The target is a bacterial DUF1905 domain-containing protein.

Target sequence: MKNEGMKFEFSAKPYHYSATEGMVGWVFVSLPKEISIDIRNIFKCLEEGWGRLKVTAIIGNTQWQTAIWFDTKQDTYLLPLKAAVRKKECIELNKPLQVIVCV

Starting nanobody, numbered sequentially along the chain: EVKLVESGGGLVQPGGSLRLSCAASGFNFLVMFSGWYRQTPGKQRDLVADISLFGNENYGDSVKGRFTISRDNTKNTVYLQMNSLKPEDTAVYYCARLVLSDDSYAVYWGQGTQVTVSS

Folding the sequences together gives this model.
Amino acid sequence: MKNEGMKFEFSAKPYHYSATEGMVGWVFVSLPKEISIDIRNIFKCLEEGWGRLKVTAIIGNTQWQTAIWFDTKQDTYLLPLKAAVRKKECIELNKPLQVIVCV
Amino acid sequence: EVKLVESGGGLVQPGGSLRLSCAASGFNFLVMFSGWYRQTPGKQRDLVADISLFGNENYGDSVKGRFTISRDNTKNTVYLQMNSLKPEDTAVYYCARLVLSDDSYAVYWGQGTQVTVSS
Repeated sequence: MKNEGMKFEFSAKPYHYSATEGMVGWVFVSLPKEISIDIRNIFKCLEEGWGRLKVTAIIGNTQWQTAIWFDTKQDTYLLPLKAAVRKKECIELNKPLQVIVCV
Repeated sequence: EVKLVESGGGLVQPGGSLRLSCAASGFNFLVMFSGWYRQTPGKQRDLVADISLFGNENYGDSVKGRFTISRDNTKNTVYLQMNSLKPEDTAVYYCARLVLSDDSYAVYWGQGTQVTVSS
């Protein structure tokens, strides 16, 4: 329904990632580095191992419970975009997308 | 059906080495994390090592410098190279995978493989 936590708003371009050719991939957005570092500094105590942090994500008219995952090589959190959300909001790869993450 | 099979456990003398393997089958989902945990009787599972989708490695303090996690995505297999083994490393070692599927994520565990370090 709603999230009363701290909100972080940003623009990002969705991309497809697969670890190996021919393996299943997923669509992600990367949170900007400065925002990612701020979130981690504030909320690291809430991480559930594996760099996972529960969040509510908002894109357009769609709000859903999900998680972001910290990538220490890039110092960014990654937000997976599930297929239902991409279809509902007509999300396109490599096009700027406005995202809100509530922690 | 998702299936994780650990192998490579056994009995080894202090100072010895073992290489654990965890082969996965039965799913075609993105693996966000693969890892190894260990458990002694009466205690919770402790993190040994994990590796993220992007190759980031994380180790428990007691194994840093002695254990190395690695993976072969073409074989859908994760490895734990355990060197300089100590009696305190004796435990059941479990493979775990956190995967993304459809609209959710799940953690899968293997059955465990016994590692015993004893003279």

All structures and binding effects here are computed estimates, which experiments would have to confirm.

## Gly55→Gln

What does Gly55→Gln in the binder's CDR2 do?

The variant ranks about the same as the starting design, which remains the parent. Gly55 only grazes target Lys73, and glutamine finds no lasting partner, so the added side chain seems to contribute little.

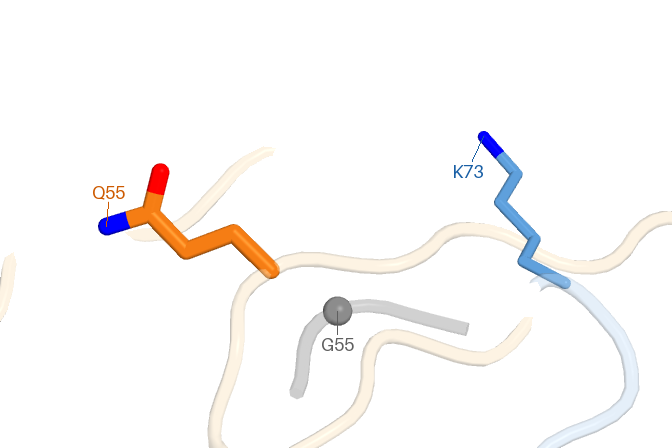
Gly55→Gln near target Lys73, with the old residue gray, the new one orange and the target blue. These views use one predicted model apiece and draw its polar contacts as dashes; the description keeps to bonds found in a majority of the models.

## Leu53→Val

How does the shorter side chain of Leu53→Val fare in CDR2?

Predicted binding is essentially unchanged, and the parent stays. Leu53 lies against target Tyr17 and Phe28. Valine keeps Tyr17 and adds a backbone hydrogen bond to it, but no longer reaches Phe28. The gain and loss may offset each other.

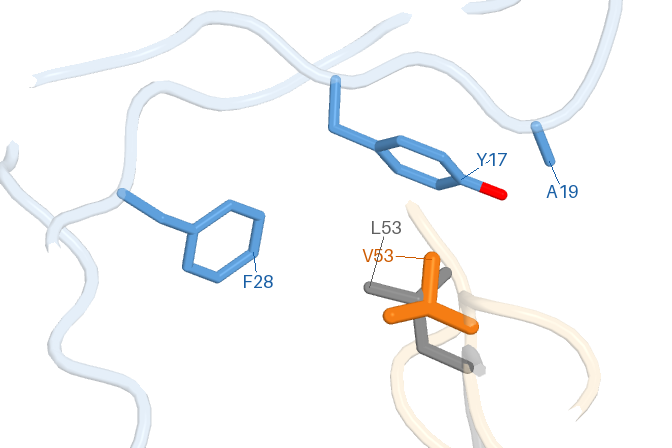
Leu53→Val with target Tyr17, Ala19 and Phe28.

## Phe54→Tyr

What follows when Phe54→Tyr adds a hydroxyl in CDR2?

This variant is predicted to bind worse and is dropped. Phe54 rests on target Tyr17 and Leu78, suitable neighbors for a nonpolar ring. A hydroxyl could be costly to bury there, but the variant has no reliable modelled pose to show the cause.

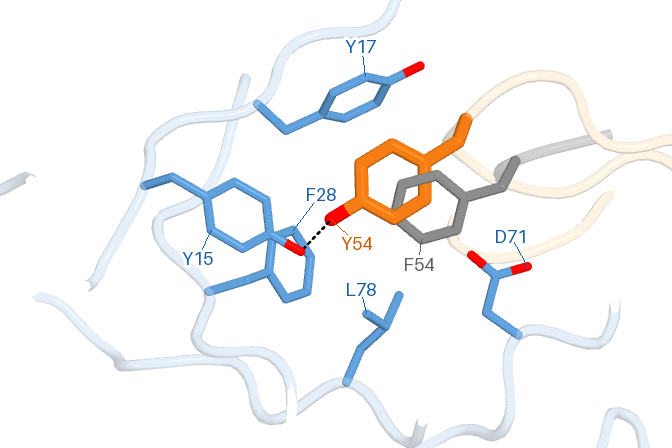
Phe54→Tyr with target Tyr15, Tyr17, Phe28, Asp71 and Leu78.

## Phe33→Met

Does trading a ring for a flexible chain, Phe33→Met in CDR1, matter?

It ranks level with the parent and is not kept. Phe33 touches target Trp50 and Trp69, while methionine holds only Trp50. Binder Tyr105 shifts from target Arg52 to Trp69, perhaps making up for the loss.

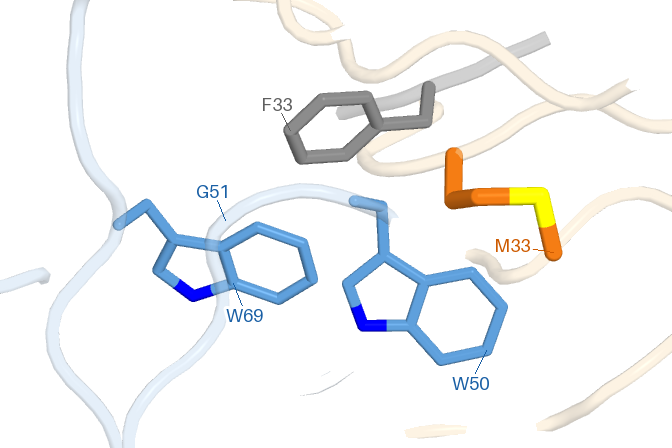
Phe33→Met with target Trp50, Gly51 and Trp69.

## Phe54→Gly

What happens when Phe54→Gly removes the side chain?

The variant is expected to be a weaker binder, so phenylalanine stays. Its placement on the target is uncertain, but glycine has nothing to lay against target Tyr17 and Leu78, and it may also loosen the loop.

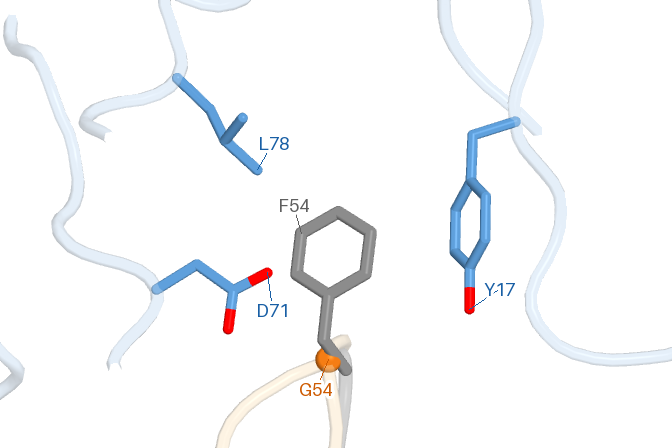
Phe54→Gly laid onto the parent's pose, with target Tyr17, Asp71 and Leu78.

## Phe54→Tyr and Asn56→Ser

How does Phe54→Tyr fare alongside a second CDR2 mutation, Asn56→Ser?

The pair ranks about the same as the parent, and neither is carried forward. Tyr54 retains target Tyr17 and Leu78, reaches Asp71 and Gln74, and hydrogen bonds to Tyr15. Ser56 preserves asparagine's hydrogen bond to target Asp71 and its contact with Lys73, adding a bond to the Lys73 backbone. Since tyrosine alone ranks worse, the smaller neighbor may let it settle where its hydroxyl has a partner.

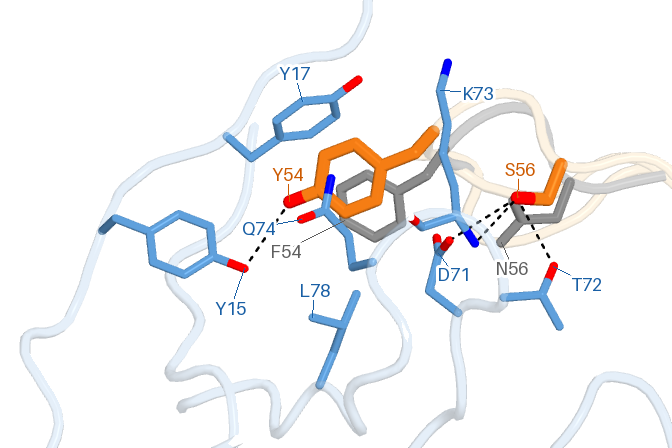
Phe54→Tyr and Asn56→Ser with target residues including Tyr15, Tyr17, Asp71 and Lys73.

## Leu30→Ile

What comes of moving a side-chain branch with Leu30→Ile in CDR1?

Binding is predicted to be similar, and the parent is retained. Both isomers sit against target Gly25, Trp26 and Phe28, suggesting that this surface accepts either hydrophobic shape.

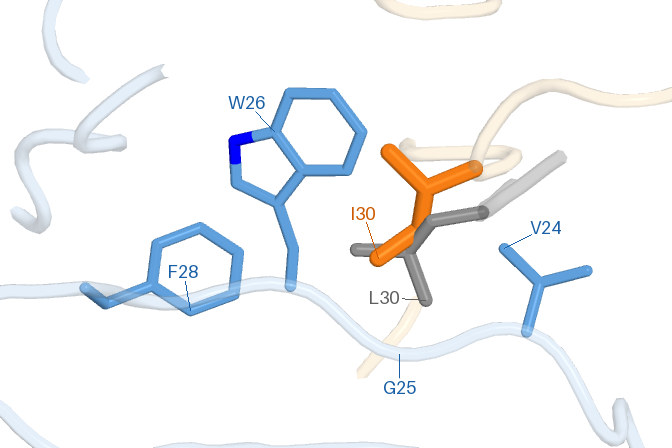
Leu30→Ile with target Val24, Gly25, Trp26 and Phe28.

## Phe54→Ile

How does the aliphatic replacement Phe54→Ile compare?

It ranks worse and is set aside. No dependable pose emerges, so its contacts are unknown. Hydrophobicity alone appears insufficient here, and a flat ring may fit target Tyr17 and Leu78 more closely than a branched chain.

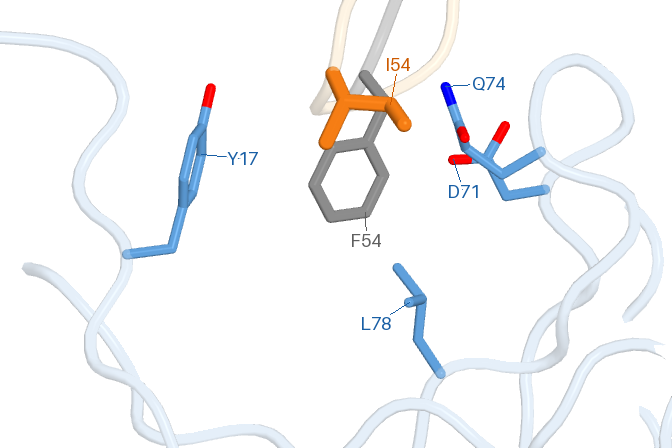
Phe54→Ile with target Tyr17, Asp71, Gln74 and Leu78.

## Leu53→Met and Asn56→Ser

What do Leu53→Met and Asn56→Ser do together in CDR2?

The variant is predicted to bind better and becomes the parent. Met53 keeps leucine's contacts with target Tyr17 and Phe28 and gains a backbone hydrogen bond to Tyr17. Ser56 still engages target Asp71 and Lys73, and again adds a bond to the Lys73 backbone.

Elsewhere, binder Ser52 bonds to target Asp71, and binder Leu30 and Leu100 reach target Tyr17 and Phe28, respectively, although binder Asn73 loses its bond to target Thr20. The loops may be seated more snugly, but this comparison cannot credit either mutation alone.

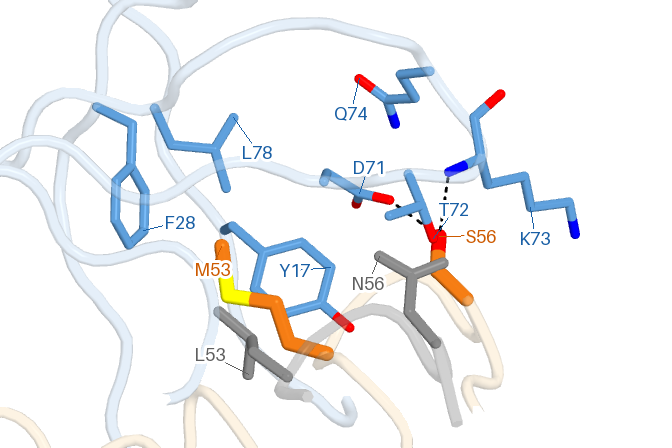
Leu53→Met and Asn56→Ser with target residues including Tyr17, Phe28, Asp71 and Lys73.

## Leu30→Phe

What is the effect of a larger, aromatic residue in CDR1, Leu30→Phe?

A stronger binder is expected, and the mutation is carried forward. In the parent, Leu30 touches target Tyr17, Trp26 and Phe28. Phenylalanine keeps these and extends to Val24 and Gly25. Its broad ring probably covers this aromatic patch and the adjoining loop more fully than leucine or isoleucine can.

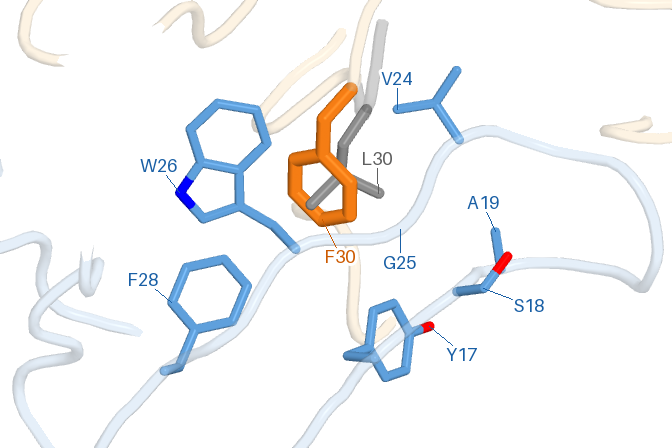
Leu30→Phe with target residues including Tyr17, Val24, Gly25, Trp26 and Phe28.

## Val107→Asp

How does introducing a charge in CDR3, Val107→Asp, turn out?

This variant ranks better and takes over as parent. Valine has no persistent contact with the target, whereas aspartate forms a salt bridge with target Arg52 and a hydrogen bond to Trp50. A carboxylate complements both the positive arginine and the indole NH, which likely explains the gain. Binder Asn58 also bonds to target Thr72, and binder Tyr105 meets target Ala67.

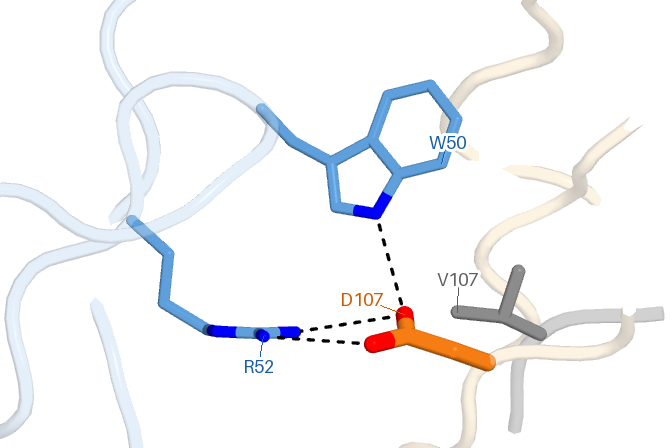
Val107→Asp with target Trp50 and Arg52.

## Met53→Leu and Asp107→Leu

What results from combining Met53→Leu in CDR2 with Asp107→Leu in CDR3?

The combination is predicted to bind worse, so the parent stands. Leu53 reproduces methionine's contacts with target Tyr17 and Phe28, including the backbone bond. Leu107 leans on target Trp50 but gives up the hydrogen bond and the Arg52 salt bridge. That loss is a plausible cause, though the mutations are not separated and other contacts also vanish, such as binder Phe33 with target Trp69.

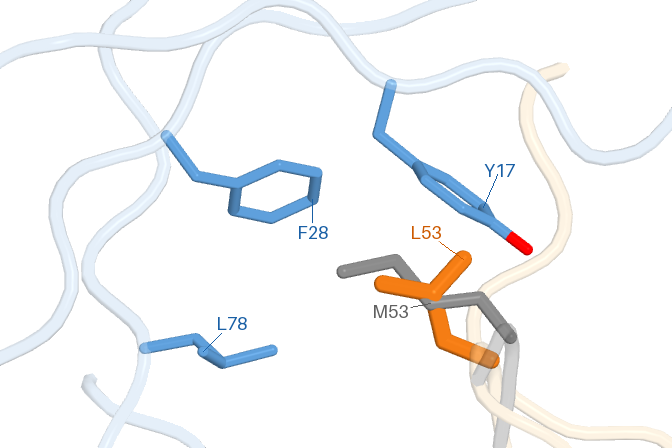
Met53→Leu with target Tyr17, Phe28 and Leu78.

## Ser56→Asn

Does the reversion Ser56→Asn change anything?

The ranking hardly moves, and serine stays. Asparagine keeps target Asp71 and Lys73 as partners but lacks the bond to the Lys73 backbone, and binder Ser52 loses its bond to Asp71. Those bonds seem dispensable in this parent, hinting that Met53 matters more in the earlier pairing with Ser56.

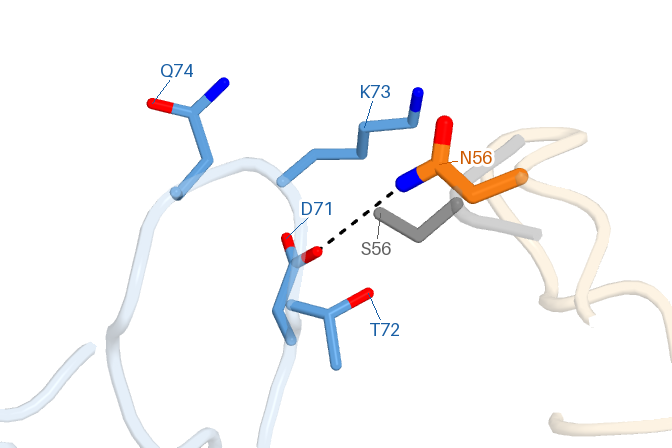
Ser56→Asn with target Asp71, Thr72, Lys73 and Gln74.

## Phe33→Leu

Where does Phe33→Leu in CDR1 rank?

It ranks worse than the parent and is discarded. Both residues touch target Trp50 and Trp69, so their partners do not explain the result. Nor is a ring evidently required, since methionine is tolerated in the starting design. Leucine's branching may shift the fit, as binder Ser56 stops nestling against target Lys73 and binder Asn58 loses its bond to target Thr72.

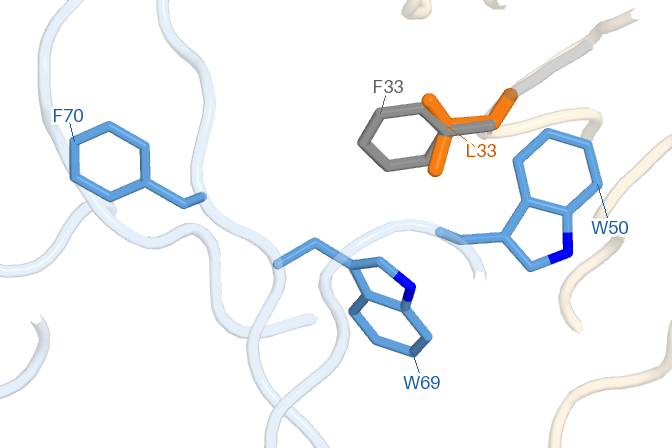
Phe33→Leu with target Trp50, Trp69 and Phe70.

## Leu98→Ala

What does trimming a CDR3 side chain with Leu98→Ala do?

The variant is expected to be a stronger binder and becomes the parent. Like leucine, alanine touches target Trp50 and Trp69. Binder Leu100 now reaches Trp69 too, and binder Asn73 regains its bond to target Thr20, while binder Met32 loses target Leu78. Less bulk may let CDR3 settle closer around the tryptophans.

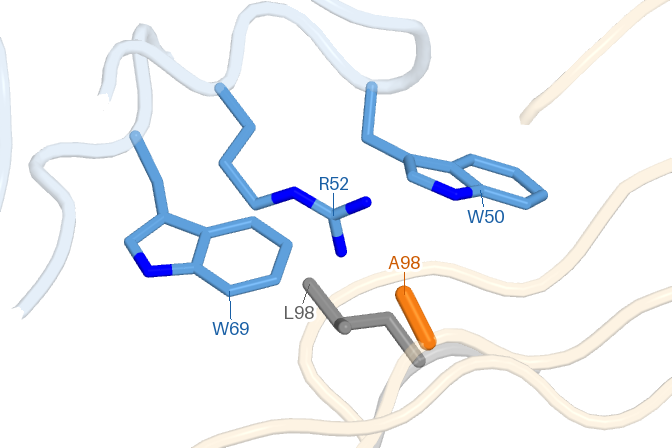
Leu98→Ala with target Trp50, Arg52 and Trp69.

## Met32→Leu

How does Met32→Leu in CDR1 compare?

It is predicted to bind about equally well and is not adopted. Either residue offers a nonpolar surface to target Phe28 and Trp69. Binder Ala98 loses Trp69 and binder Asn73 loses target Thr20, at no evident cost.

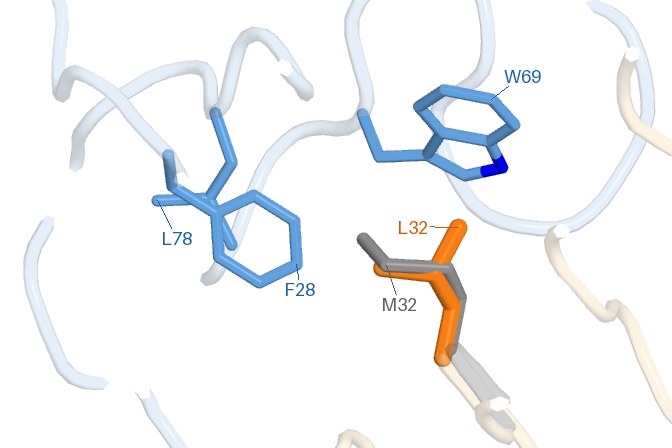
Met32→Leu with target Phe28, Trp69 and Leu78.

## What the target wants

The best design carries Leu30→Phe, Leu53→Met, Asn56→Ser, Leu98→Ala and Val107→Asp. It ranks far better than the start, and its interface is modelled with confidence.

Final sequence: EVKLVESGGGLVQPGGSLRLSCAASGFNFFVMFSGWYRQTPGKQRDLVADISMFGSENYGDSVKGRFTISRDNTKNTVYLQMNSLKPEDTAVYYCARAVLSDDSYADYWGQGTQVTVSS

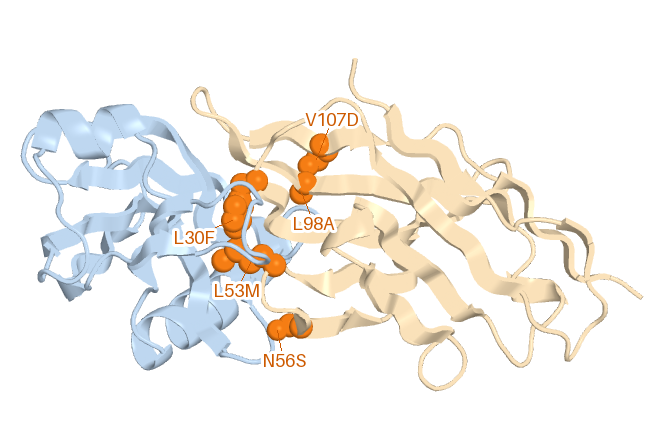
The whole final complex, with the target pale blue, the binder pale orange and side chains that differ from the start as orange spheres.

The predictions favor nonpolar cover for target Tyr17, Trp26, Phe28 and Leu78, supplied by phenylalanine at binder positions 30 and 54 and, less certainly, methionine at 53. Around target Trp50 and Trp69, fit seems to matter more than size. They favor phenylalanine or methionine at binder position 33, methionine or leucine at 32, and a small alanine at 98. Binder Tyr37, Asp50, Ala96, Leu100 and Tyr105 also line this patch, though their preferences are untested.

Among polar contacts, the predictions most clearly favor aspartate at binder position 107, facing target Arg52 and Trp50. Either serine or asparagine at 56 can serve target Asp71. They disfavor leucine at 33, glycine or isoleucine at 54, tyrosine at 54 without Ser56, and probably a nonpolar residue in place of Asp107.